User: Which surface of the target, a periplasmic heavy metal sensor from Chitinophagaceae, does this nanobody cover?

Target: MGFFQKLLGGNKGGGKMADLLQTLITDLNLDQNQVAKLKEAFQSFKQQRQSIKSTGGDRSQIQQARAQMTQQMMGFLNDQQKQIFAANAAKYDGILHQE

Starting nanobody: QVQLVESGGGLVQAEGSLRLSCLVSGDVSDLLLVGWYRQAPGKQREFVARIILDDMIDYADSVRGRFTISKDNSKKTLYLQMGSLQPEDTAVYYCRLILRDSYWGQGTQVTVSS

In silico complex, binder last:
């Protein structure tokens, strides 16, 4: 979300991860079983992130946890969804690095 | 076939409260990505609140602290509790479910008089 959307009262709040997850569900056209598996992958990531932060871990460990979530996701995507994900990887990474 | 039906809109005085409901019917087991949007006359439809994966809840800045989104998966119902209503909250309110497709309700009118 950019400055212009903040000015117009756009999609604010919930952080960059919420925006990423909603964008993935819509871009990949996930069905309800896949969305449930995405929830499981996200819960695992949250537990890892909390553990890393509580032990004083660094950002490279957080990045590894995100990569593990992505790998779990590849396990339930079909071939077309994997291709869409790969083609939009820069977009998805950009959401996580927005201010 | 998935359908969303809003209810609970109406006319209310400023500083009043309303509770909107959105009944989801059809082949849906859980309400994992759901939200409320609104559209005032002459404006674009705007985000109000959402629940993502039973975990994250987001609000637009204009409603934070006044509105509360919640859901009941067993009743397949999404709620919006609106408090401290102002005339600027006057709009048609829509519920939304994002799954394979994006499903919208027909909308419910909320009118806040001064």
């Amino acid at each position: 979300m950019g400055f212009f959307q903040k000015l117009l009262g756009g999609n604010k709040g919930g952080g960059k991860m919420a925006d990423l997850l909603q964008t993935l569900i819509t871009d990949l056209n996930l069905d309800q079983n896949q969305v449930a598996k995405l929830k499981e992958a996200f819960q695992s990531f949250k537990q890892q992130r909390q553990s890393i932060k509580s032990t004083g871990g660094d950002r490279s460990q957080i990045q590894q946890a995100r990569a593990q979530m992505t790998q779990q996701m590849m396990g339930f995507l079909n071939d077309q969804q994997k291709q869409i994900f790969a083609a939009n990887a820069a977009k998805y990474d950009g959401i996580l690095h927005q201010e | 076939q998935v359908q969303l039906v809003e209810s609970g809109g109406g006319l209310v005085q400023a500083e009043g409260s309303l509770r909107l409901s959105c009944l989801v019917s059809g082949d849906v087991s859980d309400l994992l990505l759901v939200g409320w949007y609104r559209q005032a006359p002459g404006k674009q439809r705007e985000f109000v609140a959402r629940i993502i994966l039973d975990d994250m809840i987001d609000y637009a800045d204009s409603v934070r602290g006044r509105f509360t989104i919640s859901k009941d998966n067993s009743k397949k119902t999404l709620y919006l509790q609106m408090g401290s209503l102002q005339p600027e909250d006057t709009a048609v309110y829509y519920c939304r479910l994002i799954l394979r497709d994006s499903y919208w309700g027909q909308g419910t009118q909320v009118t806040v008089s001064s």

Reply: It covers a mostly helical face running from about G14 to K46, including a loop at N29, L30 and D31. Numbering is sequential along each chain, with no antibody scheme. The structures and binding effects, however plausible, are computed and not measured.

User: In the binder's CDR3, I98 rests on target Q22 and L99 on Q32. R100 touches N29, forms a salt bridge with D31 and hydrogen-bonds to L30, backbone to backbone. Any binding penalty from I98T+L99M+R100I?

Reply: Yes, a large predicted penalty. The candidate has no reliable pose. Isoleucine cannot keep the salt bridge, but no single mutation can be blamed.

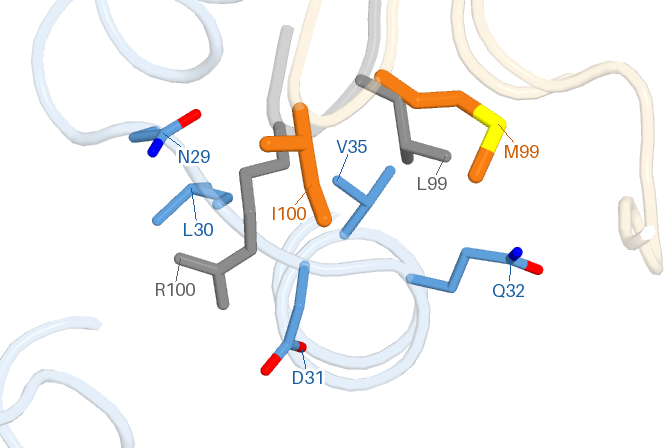
L99M and R100I near target N29 to Q32, with old side chains gray, new ones orange and target residues blue. Dashes in these pictures mark polar contacts in a single prediction; the discussion ignores those that don't recur across predictions.

User: Binder Y59, in CDR2, only grazes target K12 and G13. How does Y59F affect recognition?

Reply: Predicted recognition looks essentially the same. F59 makes no lasting contact, so the lost hydroxyl probably contributes little. The starting nanobody remains the working design.

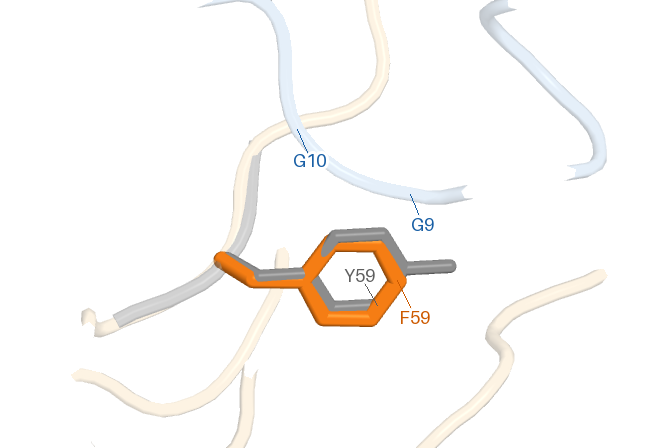
Y59F with target G9 and G10, the old binder laid onto the new pose.

User: Binder I52, also in CDR2, sits against target A18. Does I52Y damage the interface?

Reply: Yes, predicted binding suffers badly, and no dependable pose emerges. A spot so close to the helix may have too little room for a tyrosine ring.

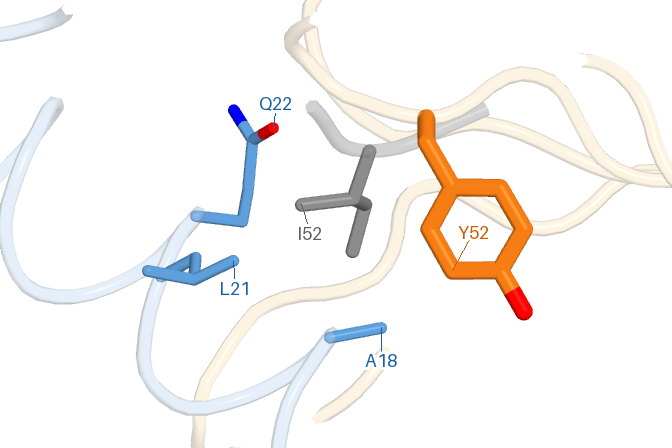
I52Y beside target A18, L21 and Q22.

User: In CDR1, binder L33 lies on target Q22 and I25. Is L33A likely to hurt the interaction?

Reply: Yes, it is predicted to hurt, and the placement becomes uncertain. Alanine is probably too short to cover the hydrophobic I25.

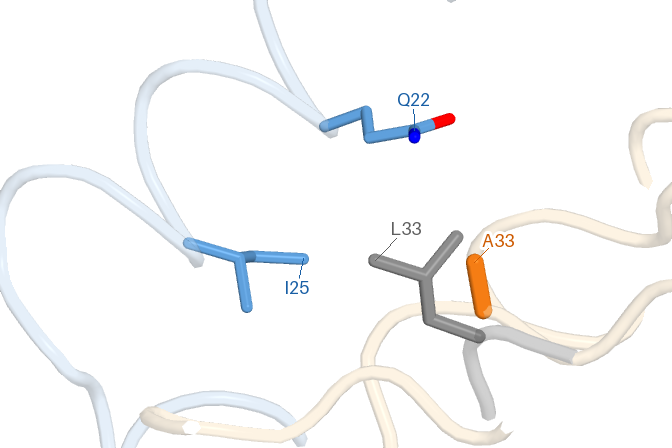
L33A near target Q22 and I25, the variant laid onto the earlier pose.

User: Binder D55, in CDR2, touches target F42 and forms a salt bridge with K46. Any penalty from D55G?

Reply: Yes, a heavy one in the prediction, with no convincing pose. Glycine removes the charge that pairs with K46 and may also loosen the loop.

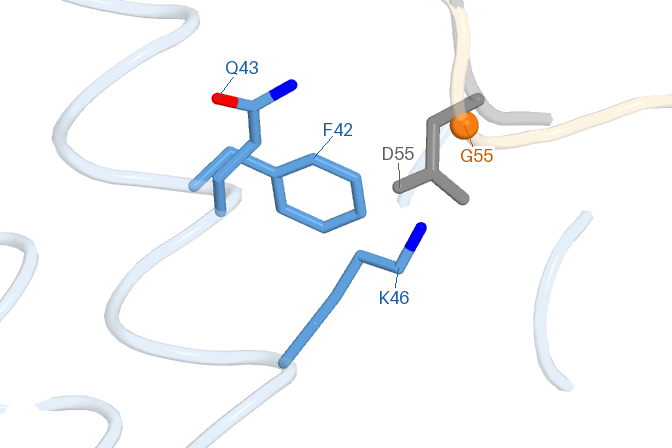
D55G near target F42, Q43 and K46.

User: Back to binder I98, L99 and R100, which meet target Q22, Q32 and the loop. What does I98T+L99A+R100G do to recognition?

Reply: Modelled recognition hardly changes, so the working design stays. T98 brushes I25 and T26, A99 still meets Q32, and G100 keeps the backbone bond to L30. The D31 salt bridge seems dispensable here. The first candidate also carries I98T, so the gap between them comes from positions 99 and 100.

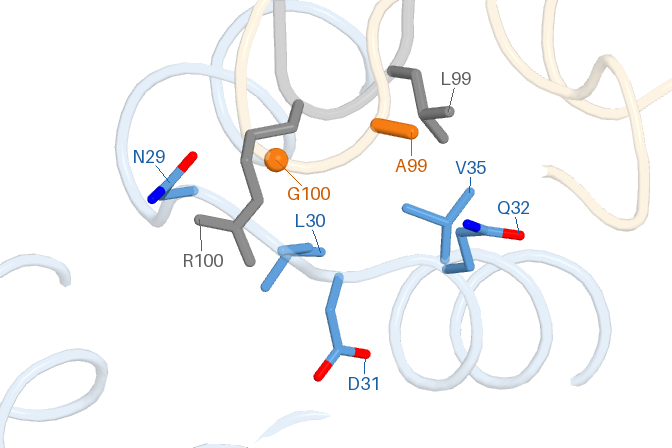
R100G and L99A beside target N29 to Q32 and V35.

User: Next to L99 and R100, binder D101 just reaches target N29. Does L99F+R100G+D101G damage the interface?

Reply: No, predicted binding benefits, and this becomes the working design. F99 lies against D31 and Q32, G100 retains the L30 bond, and G101 makes a backbone hydrogen bond to N29. The glycines may let the binder's backbone settle against the target loop, though the gain belongs to the mutations as a group.

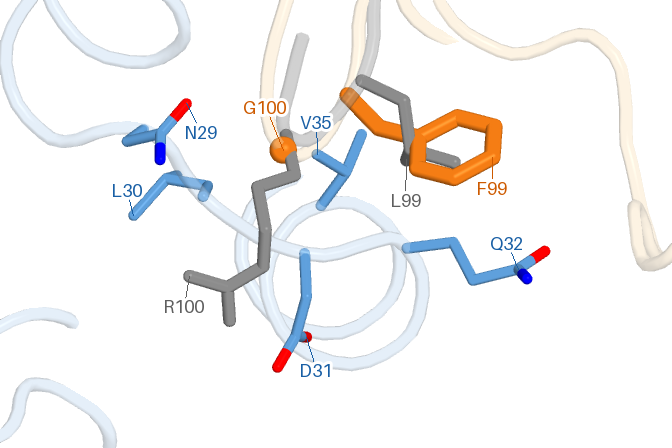
L99F and R100G beside target N29 to Q32 and V35.

User: Is L33F, at the binder leucine on target Q22 and I25, likely to hurt?

Reply: No, the predicted interaction stays about the same, and the mutation is not kept. F33 also reaches L21, V35 and L38, while binder D58 gains G13 and I98 gains I25. However, binder L32 leaves A36 and I52 leaves A18, so gains and losses may cancel.

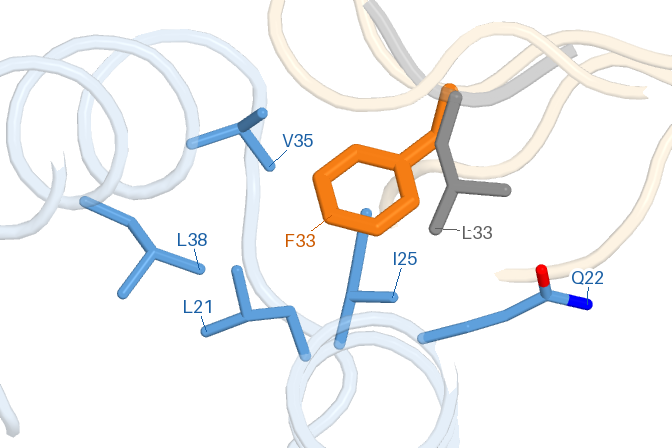
L33F among target L21, Q22, I25, V35 and L38.

User: Binder D54, in CDR2, lies against target K39 and forms a salt bridge with it. Any penalty from D54F?

Reply: Yes, a large computed penalty, with no trustworthy pose. The likely cause is a bulky, uncharged ring where the lysine had an acidic partner.

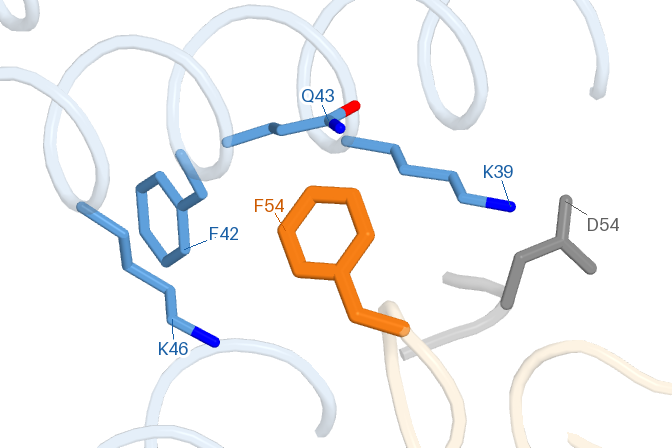
D54F near target K39, F42, Q43 and K46.

User: In the working design, CDR2 residue D58 only skims target G14, G15 and A18. How does D58G affect recognition?

Reply: Predicted recognition suffers sharply, and the binder has no settled position. Such light contacts don't explain so large a loss.

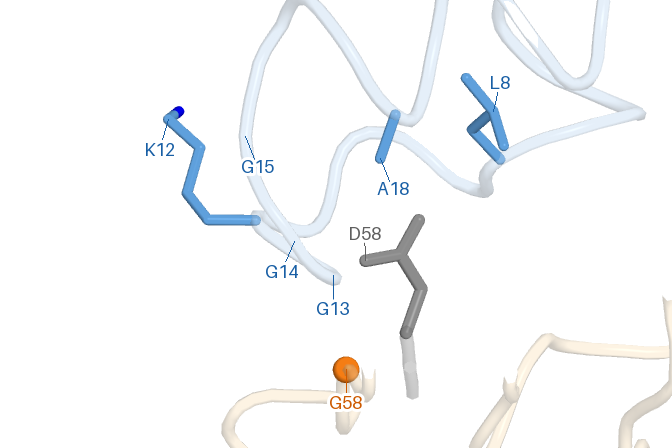
D58G near target K12 to G15 and A18.

User: Does D58W, putting a large side chain at that same lightly touching position, damage the interface?

Reply: Yes, modelled binding suffers severely, again without a reliable pose. With both a tiny and a bulky replacement faring poorly, aspartate may help shape the binder itself, though that is an inference.

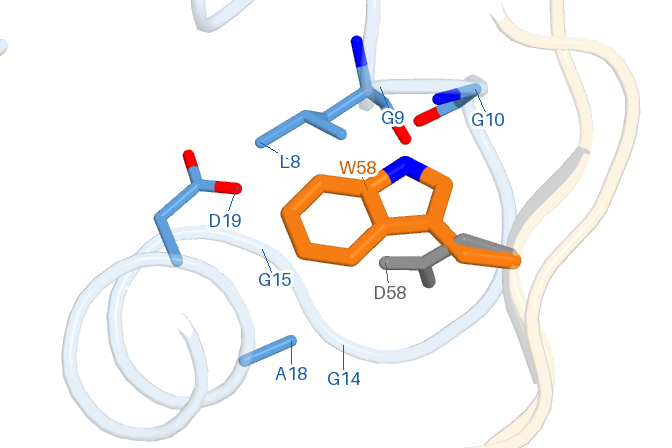
D58W near target G14, G15, A18 and D19, the variant laid onto the earlier pose.

User: Binder L53, in CDR2, nestles against target L38, K39 and F42. Is L53I likely to hurt?

Reply: Yes, it is predicted to hurt a great deal, leaving the pose uncertain. Isoleucine is the same size but branches nearer the backbone, which suggests that shape matters here.

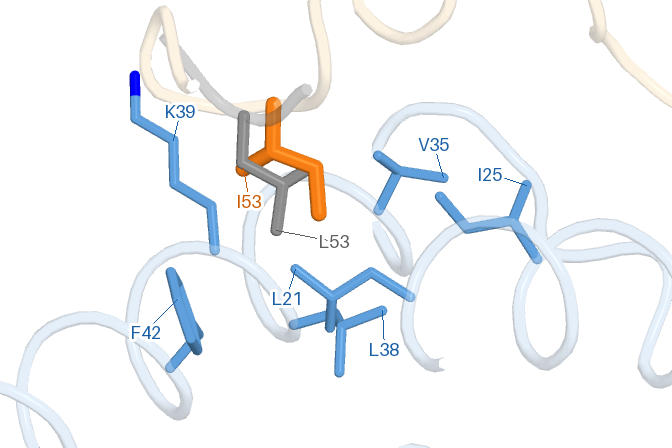
L53I among target L21, L38, K39 and F42.

User: Any penalty from D55E, at the binder aspartate that meets target F42 and K46?

Reply: None; the prediction shows a bonus, and the working design takes it on. E55 keeps the F42 contact and K46 salt bridge and adds a hydrogen bond to Q43, while binder L53 picks up L21. The extra methylene probably extends the acid's reach while preserving the charge that glycine lacks.

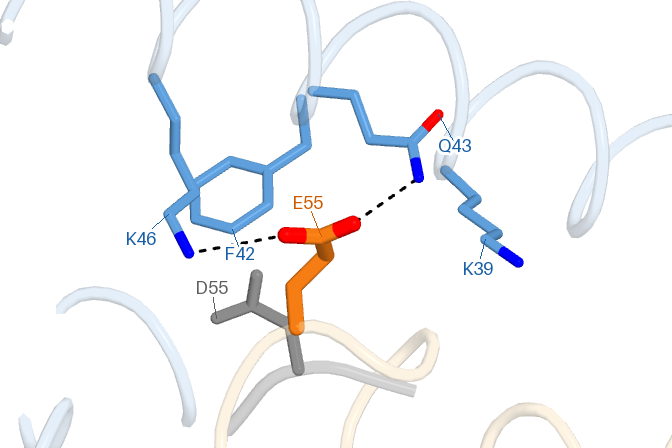
D55E beside target F42, Q43 and K46.

User: Binder V28, in CDR1, has only a glancing contact with target Q32. What does V28L do to recognition?

Reply: Computed recognition drops steeply. L28 grazes Q32 just as valine does, so the contacts offer no explanation.

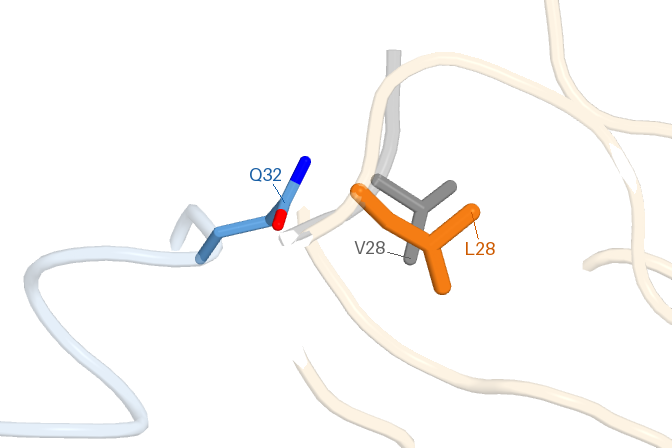
V28L near target Q32.

User: Beside V28, binder S29 hydrogen-bonds to target Q32 through backbone and side chain, while F99 covers D31 and Q32. Does V28T+S29I+F99N damage the interface?

Reply: Yes, predicted binding suffers greatly. T28 makes a backbone bond to Q32, and N99 touches Q32 and bonds to its backbone. But I29 barely reaches it, binder D27 loses its own bond to Q32, and I98 leaves T26. Disrupting the original bonds is a plausible cause, though no mutation is isolated.

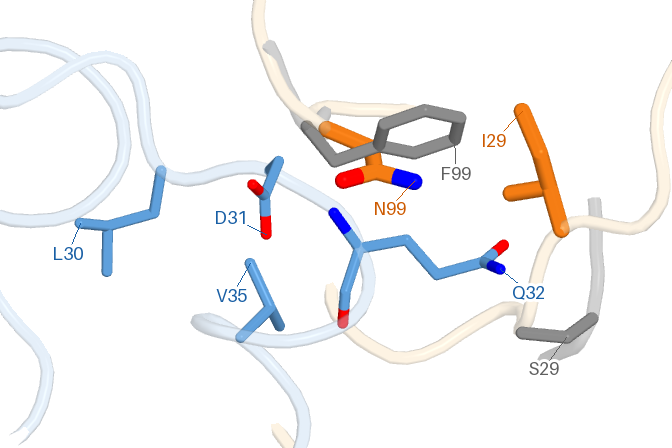
F99N and S29I near target L30, D31, Q32 and V35.

User: Binder I98 now rests on target Q22 and T26. Is I98L likely to hurt?

Reply: Yes, the predicted interaction is much weaker. L98 keeps Q22 and trades T26 for I25, which hardly explains the drop. Branching near the backbone may matter, since threonine shares that feature and appears in a candidate that holds level.

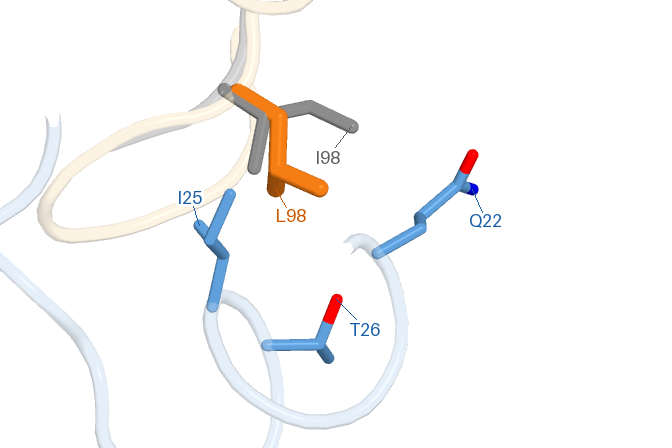
I98L beside target Q22, I25 and T26.

User: Binder L53 now touches target L21, L38 and K39. Any penalty from L53W?

Reply: Yes, a large modelled penalty. W53 keeps those contacts and adds F42, but binder D54 no longer nestles against K39, nor E55 against F42. The ring probably displaces its neighbours. As with isoleucine, the site seems to prefer leucine's shape.

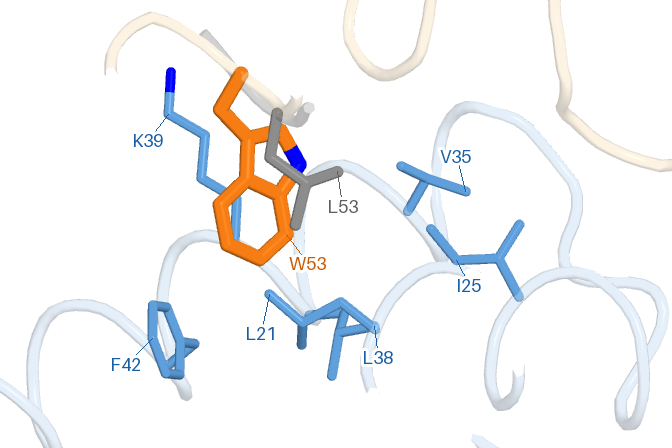
L53W among target L21, L38, K39 and F42.

User: Binder G100 bonds to target L30, backbone to backbone. How does G100R, restoring the original residue, affect recognition?

Reply: Predicted recognition suffers. R100 touches D31 without its original salt bridge, and the L30 bond disappears. Binder D27 and S29 lose their backbone bonds to Q32, and L32 leaves A36. Arginine does make the L30 bond in the starting design, so glycine's advantage may depend on the altered neighbours.

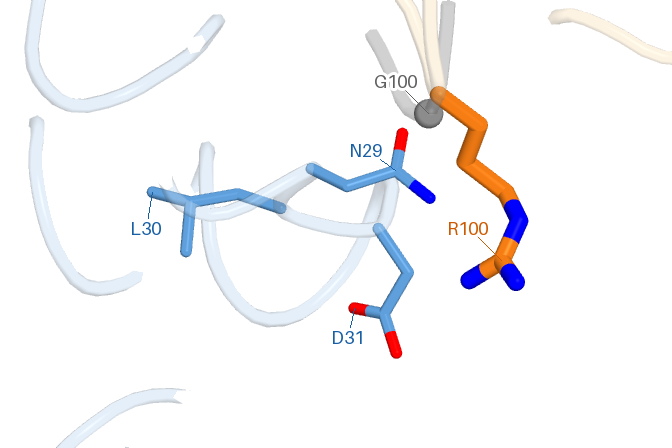
G100R beside target N29, L30 and D31.

User: Binder F99 lies against target D31 and Q32. Does F99V damage the interface?

Reply: No, predicted binding benefits, making this the working design. V99 keeps the same partners, although binder I98 leaves T26. The ring seems unnecessary, and a compact side chain may fit more easily, but the contacts don't show why it does better.

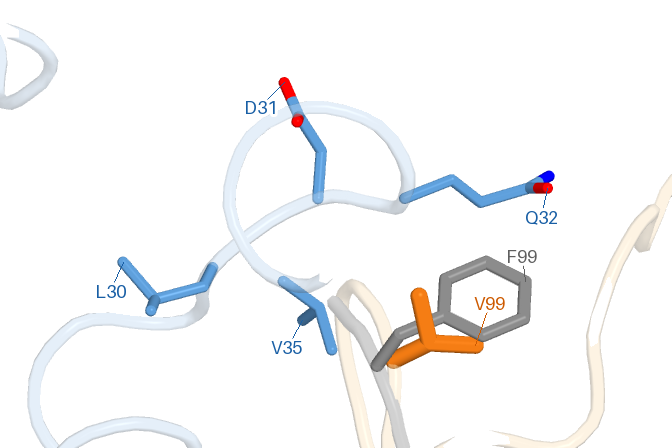
F99V beside target L30, D31, Q32 and V35.

User: Which design is best overall?

Reply: The one carrying D55E+L99V+R100G+D101G. It is predicted to bind far better than the start, with a confidently modelled interface.

Its sequence: QVQLVESGGGLVQAEGSLRLSCLVSGDVSDLLLVGWYRQAPGKQREFVARIILDEMIDYADSVRGRFTISKDNSKKTLYLQMGSLQPEDTAVYYCRLIVGGSYWGQGTQVTVSS

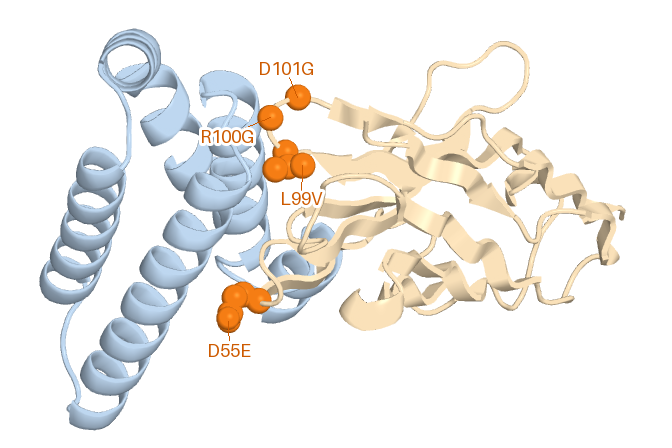
The final complex, with the target pale blue, the binder pale orange and side chains that differ from the start as orange spheres.

User: What does this target want from a binder?

Reply: In CDR2, the predictions favor acids facing the target's lysines: D54 for K39, and E55 for K46 and Q43. Beside them, they favor I52 against target A18 and L21, and L53 against L38 and K39. Binder R50 pairs with target D19, M56 covers A18 and F42, and framework Y37 bonds to Q22, though no candidate tests these.

In CDR1, they favor a substantial hydrophobic residue at 33, leucine or phenylalanine, over target I25, and keeping the hydrogen bonds from binder D27 and S29 to Q32. In CDR3, they favor I98 on target Q22, a compact V99 against D31 and Q32, and glycines at 100 and 101, whose backbones bond to L30 and N29.

They argue against large rings at binder positions 52 to 54, losing the acid at 54 or 55, and shrinking 33 to alanine. Even mild swaps such as V28L, L53I and I98L carry large predicted costs. So do both replacements of binder D58, despite its lying near the like-charged target D19, so a position with little contact is not necessarily free to change.